# Fitting a Nanobody to a Bacterial CAP Domain

## The starting interface

The target was a CAP domain-containing protein from bacteria, and the binder was a nanobody, a single antibody domain that makes contact mainly through its loops. Everything said here about structure or binding comes from computation; nothing was measured at the bench.

Target sequence: MNQERAKRGCRAVTSDARLTQAAQGHSADMARRGFFDHTNPDGKSPGDRITATGYRWSTYGENIAKGQPTPASVMKAWMNSPGHRANILNCKFAEIGIGVVKSGGPYWTQVFGTAR

Starting nanobody: QVQLVESGGGSVQAGGSLRLSCAASGRTFSTLDMAWFRQAPGKERENVAVISASGGSTYYAESVKGRFTISRDNAKNTVYLQMNSLKPEDTAVYYCAAHKDSSAFTRFEDGYNYWGQGTQVTVSS

Predicted complex (target, then binder):
């Protein structure tokens, strides 16, 4: 991922514990409640989840996936999708969190952020 | 293919309101993430608002937050932008955009495959 960002002239994203908490929680929720959406059954958006961790975002993006068995396969699928690729290659993002739950999926969530 | 047609643009005095509409033709409207972008003369096109396919997740640019509301009516295959408290800085061509992959939530224009022709909004002081 950071290799592709470097080709575009973007800084590398670094892991953030709060974004990881949001991403992991969402993957677990999708597995537990059997849904696949950015909006959870309680009506909460990706921005709501990130805010709940205490991460004060100025902007964010979220990619989700279901069924890909490995990190390489999910990254390949995301890079072949304009919407997912737009998040991955956006130079405004500084931080990332990733969550995976294998039960019922695997369910993948990738959350990008730029702090205030 | 998805076709998008904007309407509702026009001229208004500062402090006024306008409601833009974007009618989509195609069988998969309910699976489309929708967004509004705008481009002022001499500036790059910028995201104004995003609404997820389900309608449950929205995003607003800071410059319009609290003044603009994006909404969708899946029965009418239409997305709306309600623009209140308009300022001269809001003068731009407004574009409706869409992409089919609802598993990506993005505000960035290179993620959008389908674009309307644009509608002019002019706010005079």
């Amino acid at each position: 991922m950071n290799q592709e960002r470097a080709k575009r002239g973007c800084r590398a994203v670094t892991s953030d514990a709060r974004l990881t908490q949001a991403a992991q929680g969402h993957s677990a929720d999708m597995a537990r409640r059997g849904f696949f959406d950015h909006t959870n059954p309680d009506g909460k958006s990706p921005g709501d989840r990130i805010t709940a961790t205490g991460y004060r975002w100025s902007t964010y993006g979220e990619n989700i996936a279901k069924g890909q068995p490995t990190p390489a396969s999910v990254m390949k699928a995301w890079m072949n999708s304009p919407g997912h690729r737009a998040n991955i290659l956006n130079c405004k993002f500084a931080e990332i969190g990733i969550g995976v739950v294998k039960s019922g999926g695997p369910y993948w969530t990738q959350v990008f952020g730029t702090a205030r | 293919q998805v076709q998008l047609v904007e309407s509702g643009g026009g001229s208004v005095q500062a402090g006024g309101s306008l409601r833009l509409s974007c009618a989509a033709s195609g069988r998969t409207f309910s699976t489309l993430d929708m967004a509004w972008f705008r481009q002022a003369p001499g500036k790059e096109r910028e995201n104004v608002a995003v609404i997820s396919a389900s309608g449950g997740s929205t995003y607003y640019a800071e410059s319009v937050k609290g003044r603009f509301t994006i909404s969708r009516d899946n029965a009418k295959n239409t997305v709306y932008l309600q623009m209140n408290s308009l300022k001269p800085e809001d003068t731009a061509v407004y574009y409706c955009a869409a992409h089919k992959d609802s598993s990506a939530f993005t505000r960035f224009e290179d993620g959008y495959n389908y674009w309307g022709q644009g509608t002019q909004v002019t706010v005079s002081s």

Residues are numbered sequentially along each chain, not by an antibody scheme.

In the starting model, two binder loops did most of the work. In CDR2, Ser57 hydrogen-bonded to the target's Thr39 and packed on its Ser45, while Tyr59 packed on the target's Tyr60. CDR3 ran between a target strand (Ser58 to Ile64) and a target helix holding His84, Ala86 and Asn87. Binder Ser103 and Phe105 paired backbone to backbone with the strand residues Ile64 and Glu62. Near the end of the loop, binder Phe108 packed on Ala86, Asn90 and Phe93, and Asp110 formed a salt bridge with the target's Arg8.

Mutations were tried one candidate at a time, each judged against the best design so far, called the baseline.

## CDR2 and the middle of CDR3

The first candidate carried Y59E in CDR2 and F105A in CDR3. It ranked far lower than the starting design, which remained the baseline. Tyr59 had packed on the target's Tyr60, and Phe105 on His38 and Tyr60; the model could not place either replacement dependably. Both mutations removed an aromatic ring from the same neighborhood, which may explain the drop, though the pair cannot say which loss mattered more.

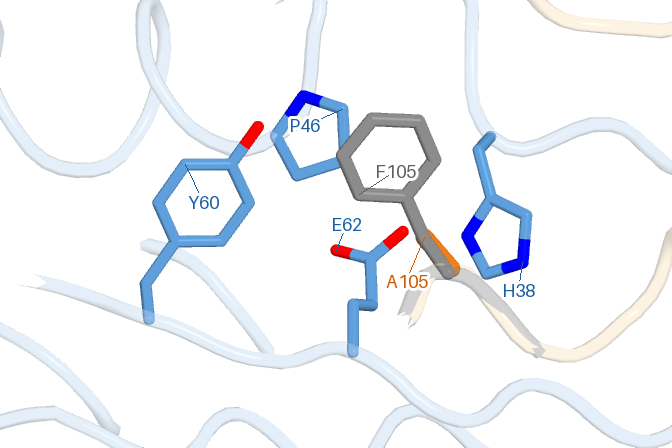
F105A, with the old side chain in gray, the new one in orange and the target's His38, Pro46, Tyr60 and Glu62 in blue. Only one of the repeated predictions is pictured each time, with dashes for its possible hydrogen bonds; the text goes by what most predictions agree on, which may be fewer bonds.

Next came A104G, a single mutation in CDR3. This candidate ranked lower, and the baseline stood. Ala104 had packed its small methyl group on the target's Gly83 and His84, and its backbone had hydrogen-bonded to His38. Glycine has no side chain to pack, a likely cost, but the candidate had no reliable pose to confirm it.

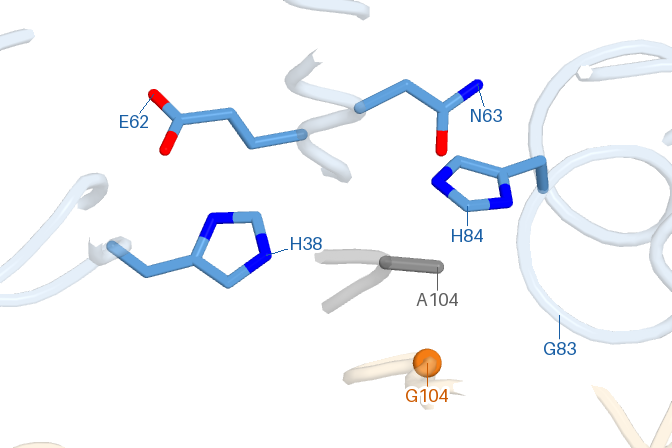
A104G, laid onto the earlier design's pose, near the target's His38, Glu62, Asn63, Gly83 and His84.

S54I altered CDR2, where Ser54 made only slight contact with the target's Asp37 and Thr39. The candidate ranked far lower and was set aside. Its isoleucine had no trustworthy placement, so no new contacts can be read. A greasy side chain facing a charged aspartate and a polar threonine is a plausible mismatch.

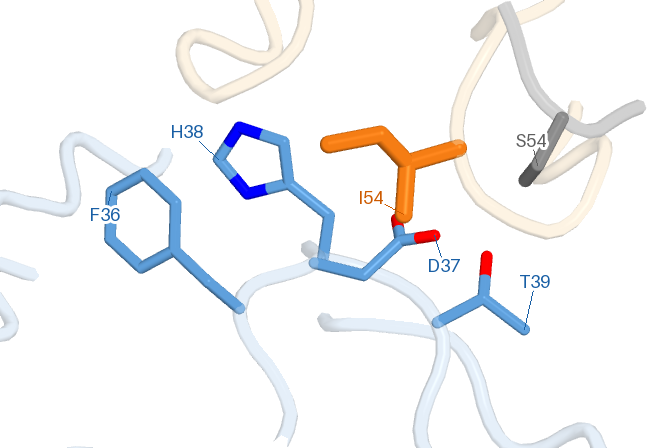
S54I, laid onto the earlier design's pose, near the target's Phe36, Asp37, His38 and Thr39.

A104V and G111A were then tried together in CDR3. The candidate ranked level with the baseline, which was kept. Val104 preserved all of alanine's contacts: the backbone hydrogen bond to His38 and the packing on Gly83 and His84. Ala111 now packed on Gly83, where glycine had made only passing contact. Elsewhere, binder Tyr59 gained a hydrogen bond to the backbone of the target's Tyr60, and Phe105 packed on Pro46. These extra contacts brought no predicted gain, and the contacts alone do not say why.

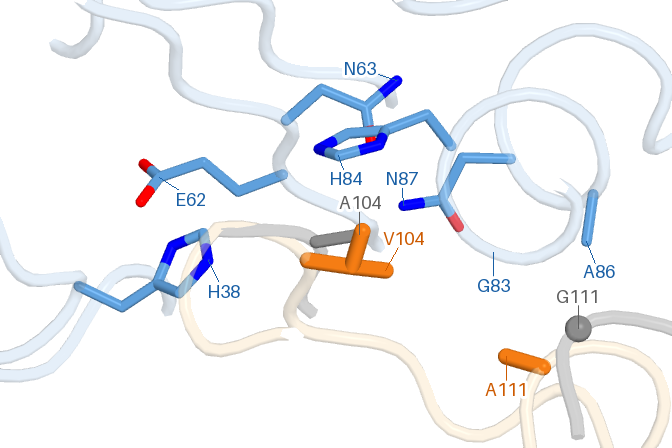
A104V and G111A, near the target's His38, Glu62, Asn63, Gly83, His84, Ala86 and Asn87.

S54Y and F105I formed the next pair, one in each loop. Against the baseline the candidate ranked far lower, so neither was carried forward. Ser54 had been a light neighbor of Asp37 and Thr39, whereas Phe105 had packed on His38 and Tyr60. Neither new side chain was placed with confidence. Isoleucine is greasy but not aromatic, so the lost ring may have hurt; the bulk of Tyr54 could equally be to blame.

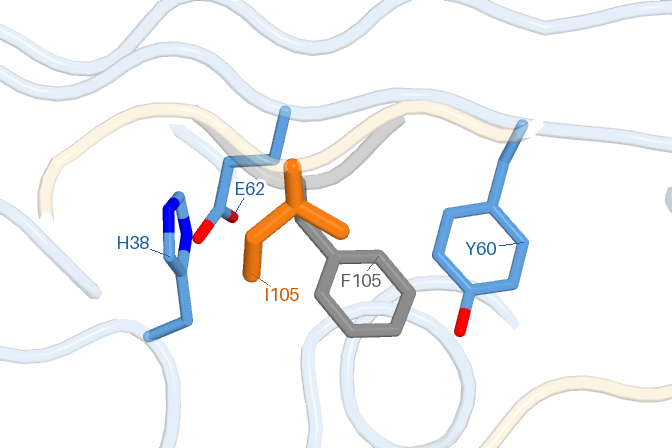
F105I, laid onto the earlier design's pose, near the target's His38, Tyr60 and Glu62.

S103Q and T106W enlarged two CDR3 positions at once. The result ranked far lower, and the baseline did not change. Ser103 had packed on the target's Phe36 and Ile64, hydrogen-bonded to His84 and paired its backbone with Ile64; Thr106 had hydrogen-bonded to Asn87. No dependable pose emerged for the replacements. Crowding by larger side chains is a reasonable suspicion, but the two effects cannot be separated.

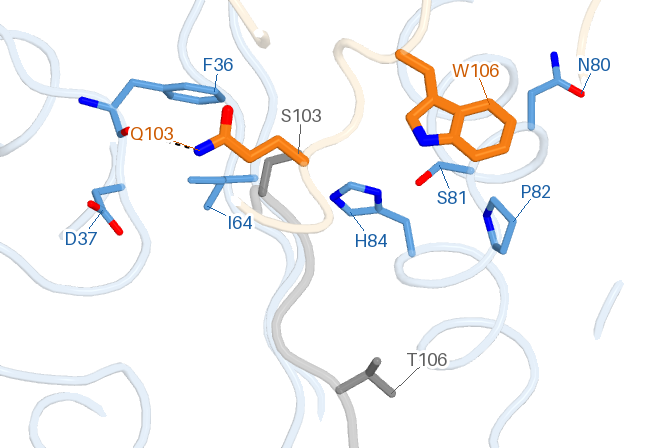
S103Q and T106W, near the target's Phe36, Asp37, Ile64, Asn80, Ser81, Pro82 and His84.

S57P in CDR2 was paired with R107N in CDR3. This candidate, too, ranked far lower and was not adopted. Ser57 had held the target's Thr39 through both backbone and side-chain hydrogen bonds, while Arg107 had only brushed Thr59. The new pose was unreliable. Proline lacks serine's hydroxyl, so losing the hold on Thr39 is the likelier cause, although R107N was never tested alone.

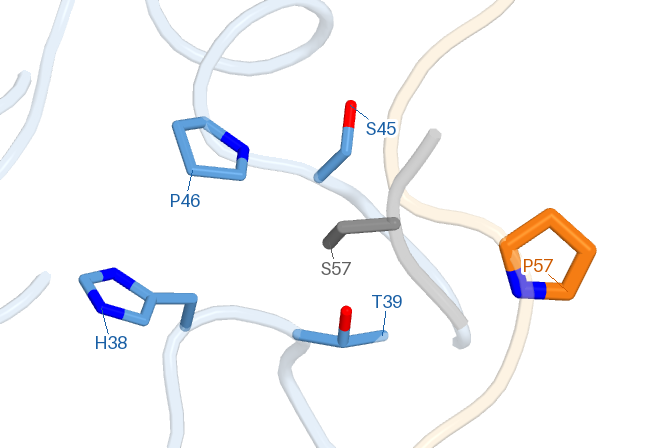
S57P, near the target's His38, Thr39, Ser45 and Pro46.

## Around the target's Gly83 and Asp37

G111A was next tried by itself, near the end of CDR3. It ranked higher than the starting design and became the new baseline. Like the glycine before it, Ala111 touched Pro82, Gly83 and Ala86 only lightly. The clearer changes lay elsewhere: binder Tyr59 hydrogen-bonded to the backbone of Tyr60, and Asp101 both packed on Gly83 and hydrogen-bonded to its backbone. A small apolar side chain seems to suit this spot. Since G111A with A104V had only matched the same baseline, valine at 104 may have offset the benefit.

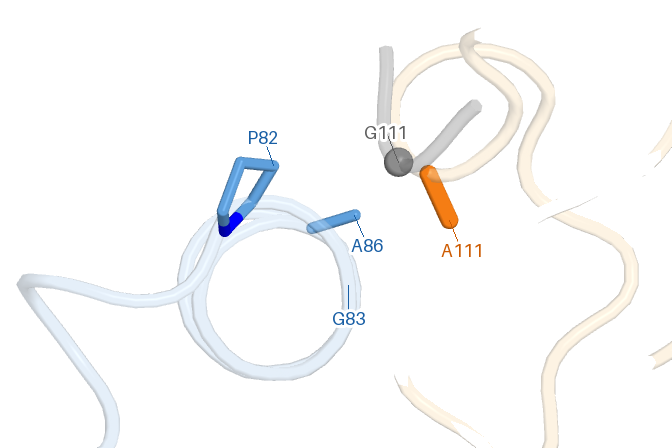
G111A, near the target's Pro82, Gly83 and Ala86.

S54N returned to CDR2 on the updated baseline. It ranked about the same, so Ser54 was retained. Asn54 formed a hydrogen bond to the target's Asp37, where serine had made only light contact. Asparagine is polar and uncharged, which fits a neighbor like aspartate, yet the added bond brought no predicted advantage.

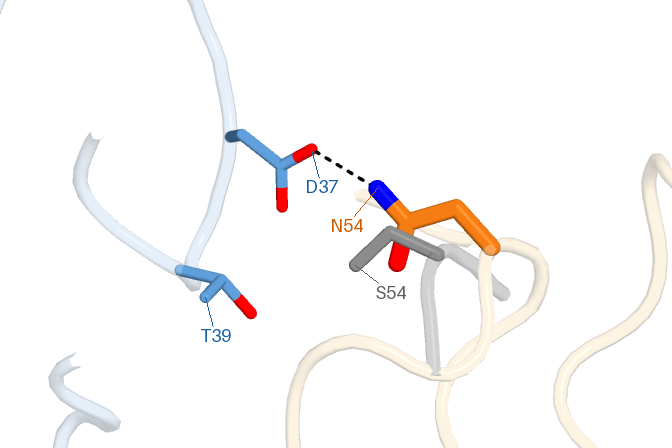
S54N, near the target's Asp37 and Thr39.

H99N changed the beginning of CDR3. The candidate ranked higher and became the baseline, now carrying G111A and H99N. His99 had made no steady contact with the target, and Asn99 merely grazed Gly83. So slight a contact hardly accounts for the improvement, whose cause remains open.

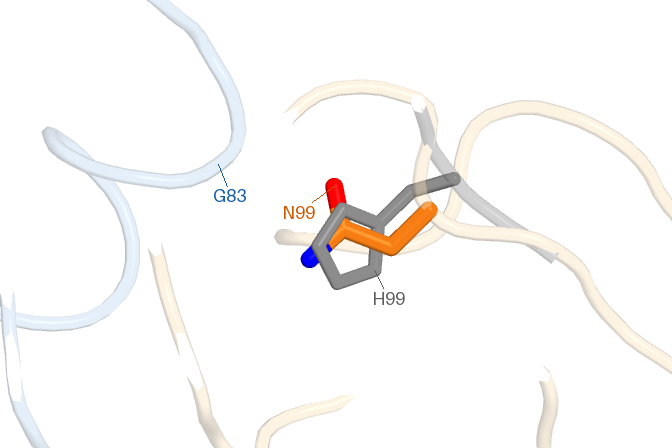
H99N, near the target's Gly83.

## CDR3 beside the target's Gly83 and His84

A104G was retested on this changed background. It ranked far lower, and Ala104 stayed. This time the pose could be read: Gly104 kept its backbone hydrogen bond to His38 and added one to His84, but lost alanine's packing on Gly83 and His84. That lost packing may outweigh the extra bond.

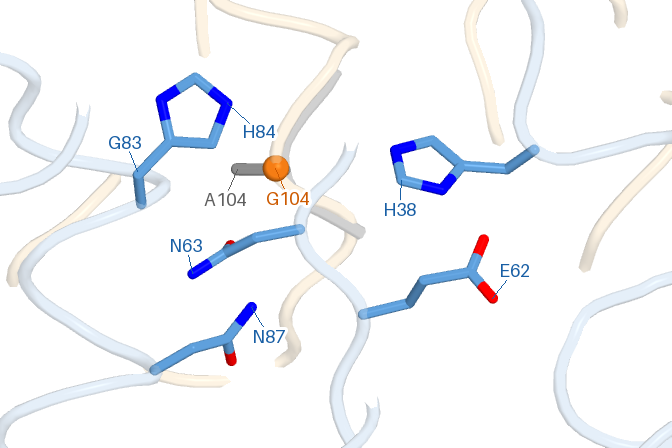
A104G, near the target's His38, Glu62, Asn63, Gly83, His84 and Asn87.

A111D placed an acidic side chain where the baseline had alanine. The candidate ranked far lower and was dropped. Ala111 had packed on the target's Gly83; Asp111 had no dependable pose. A charged group is a poor substitute for a small apolar one beside Pro82, Gly83 and Ala86, which probably explains the fall.

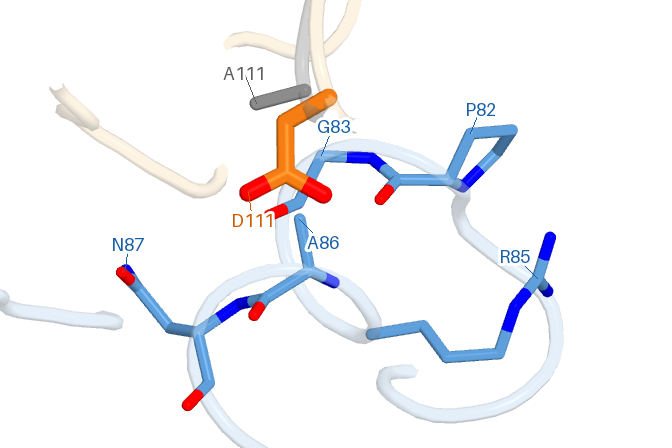
A111D, laid onto the earlier design's pose, near the target's Pro82, Gly83, Arg85, Ala86 and Asn87.

D33N in CDR1 was combined with another A104G. Together they ranked higher, and both entered the baseline. Gly104 made the same backbone hydrogen bonds to His38 and His84 as when tested alone, again without alanine's packing, while binder Asp101 gained packing on His84. Residue 33 had no steady target contact before or after. A104G alone had fared badly on this very background, so its effect evidently depended on D33N, but the contacts do not show how. D33N was never tested alone.

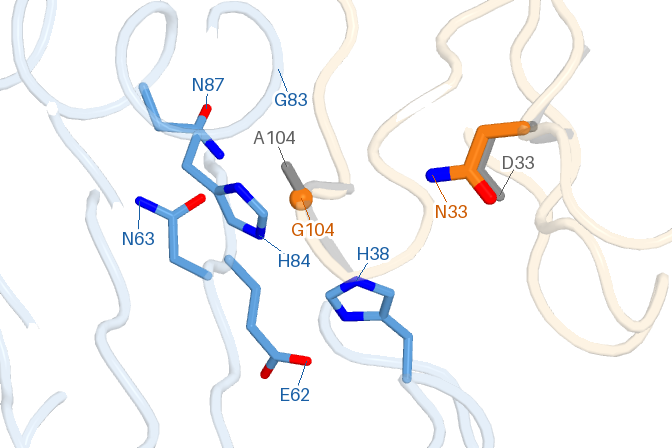
A104G and D33N, near the target's His38, Glu62, Asn63, Gly83, His84 and Asn87.

N99D gave position 99 a negative charge. It ranked lower, leaving Asn99 in place. Asp99 still only skimmed Gly83, but nearby Asp101 lost its packing on Gly83 and its hydrogen bond to that residue's backbone, gaining one to His84 instead. Asparagine and aspartate are close in size, so the added charge, near that of Asp101, is the likeliest source of the disturbance.

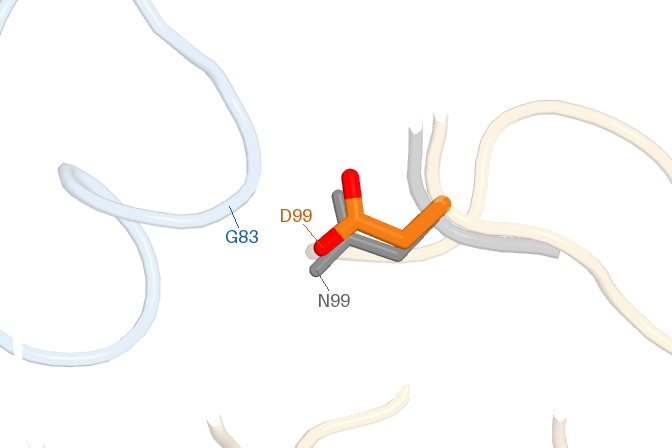
N99D, near the target's Gly83.

## From the Ile64 strand to the Thr39 loop

S103G and F108S both trimmed CDR3 side chains. The candidate ranked higher, and the two mutations joined the baseline. Gly103 kept its backbone hydrogen bonds to His38 and His84 and its pairing with Ile64, but gave up serine's packing on Phe36 and Ile64 and its side-chain bond to His84. Ser108 touched Ala86 and Asn90 only lightly, where phenylalanine had packed. Gly104 and Phe105 also lost backbone bonds to His38. Fewer contacts accompanied a better prediction, so contacts do not explain it, nor can the pair be divided.

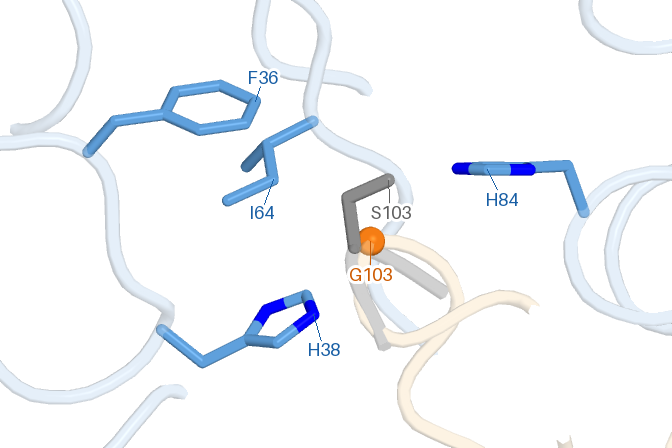
S103G, near the target's Phe36, His38, Ile64 and His84.

G103L and D110S followed as a pair. The candidate ranked far lower and was rejected. Leu103 retained the backbone bonds and even packed on Phe36, Ile64 and His84. Ser110, however, only brushed Pro82 and Ala86, and the salt bridge from Asp110 to the target's Arg8 was gone. Losing that charge pair is a plausible cause, but leucine's bulk may also have contributed.

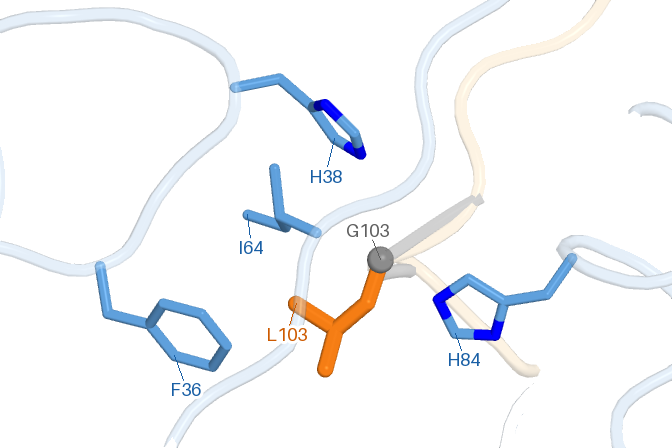
G103L, near the target's Phe36, His38, Ile64 and His84.

S57R tested CDR2 position 57 on its own. It ranked far lower, and Ser57 remained. Serine's backbone and side-chain hydrogen bonds to Thr39 and its packing on Ser45 had no readable counterpart, because the arginine was not placed reliably. A long, charged side chain is probably ill suited to a site filled by a small polar one.

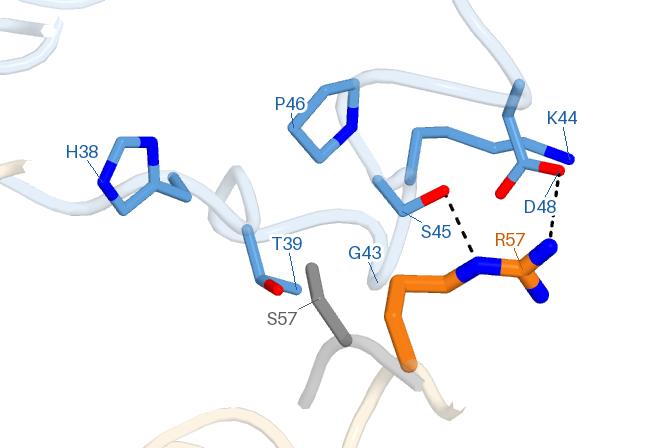
S57R, near the target's His38, Thr39, Gly43, Lys44, Ser45, Pro46 and Asp48.

The best design overall was therefore the baseline carrying D33N, H99N, S103G, A104G, F108S and G111A. It ranked far higher than the starting nanobody, by prediction alone.

Final nanobody: QVQLVESGGGSVQAGGSLRLSCAASGRTFSTLNMAWFRQAPGKERENVAVISASGGSTYYAESVKGRFTISRDNAKNTVYLQMNSLKPEDTAVYYCAANKDSGGFTRSEDAYNYWGQGTQVTVSS

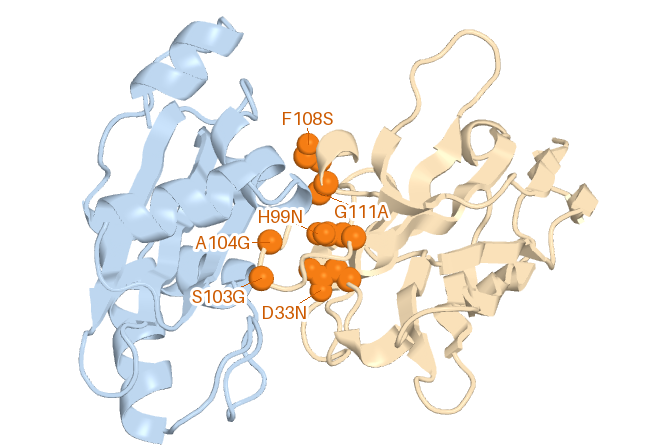
The whole final complex, with the target in pale blue, the binder in pale orange and the side chains that differ from the start as orange spheres.

## What this target wants from a binder

The predictions favor a small polar residue at CDR2 position 57, where serine holds the target's Thr39; arginine failed there alone, and proline failed in a pair. At 54, serine and asparagine ranked alike beside Asp37, while isoleucine did poorly.

In CDR3, they favor an aromatic residue at 105, against His38, Pro46 and Tyr60, and an acid at 110 to meet Arg8. Support for both is indirect, since every change there came with another. Position 103 appears to prefer a small residue that leaves its backbone pairing with Ile64, with the same caution.

Position 111 favors alanine over glycine and disfavors aspartate beside Gly83. Position 99 favors asparagine over histidine or aspartate. Glycine at 104 looked useful only alongside D33N, a reminder that a mutation's predicted value can depend on its background. The broad advice is to avoid bulk or new charge where small side chains sit close to the target, and not to equate more contacts with a better predicted binder.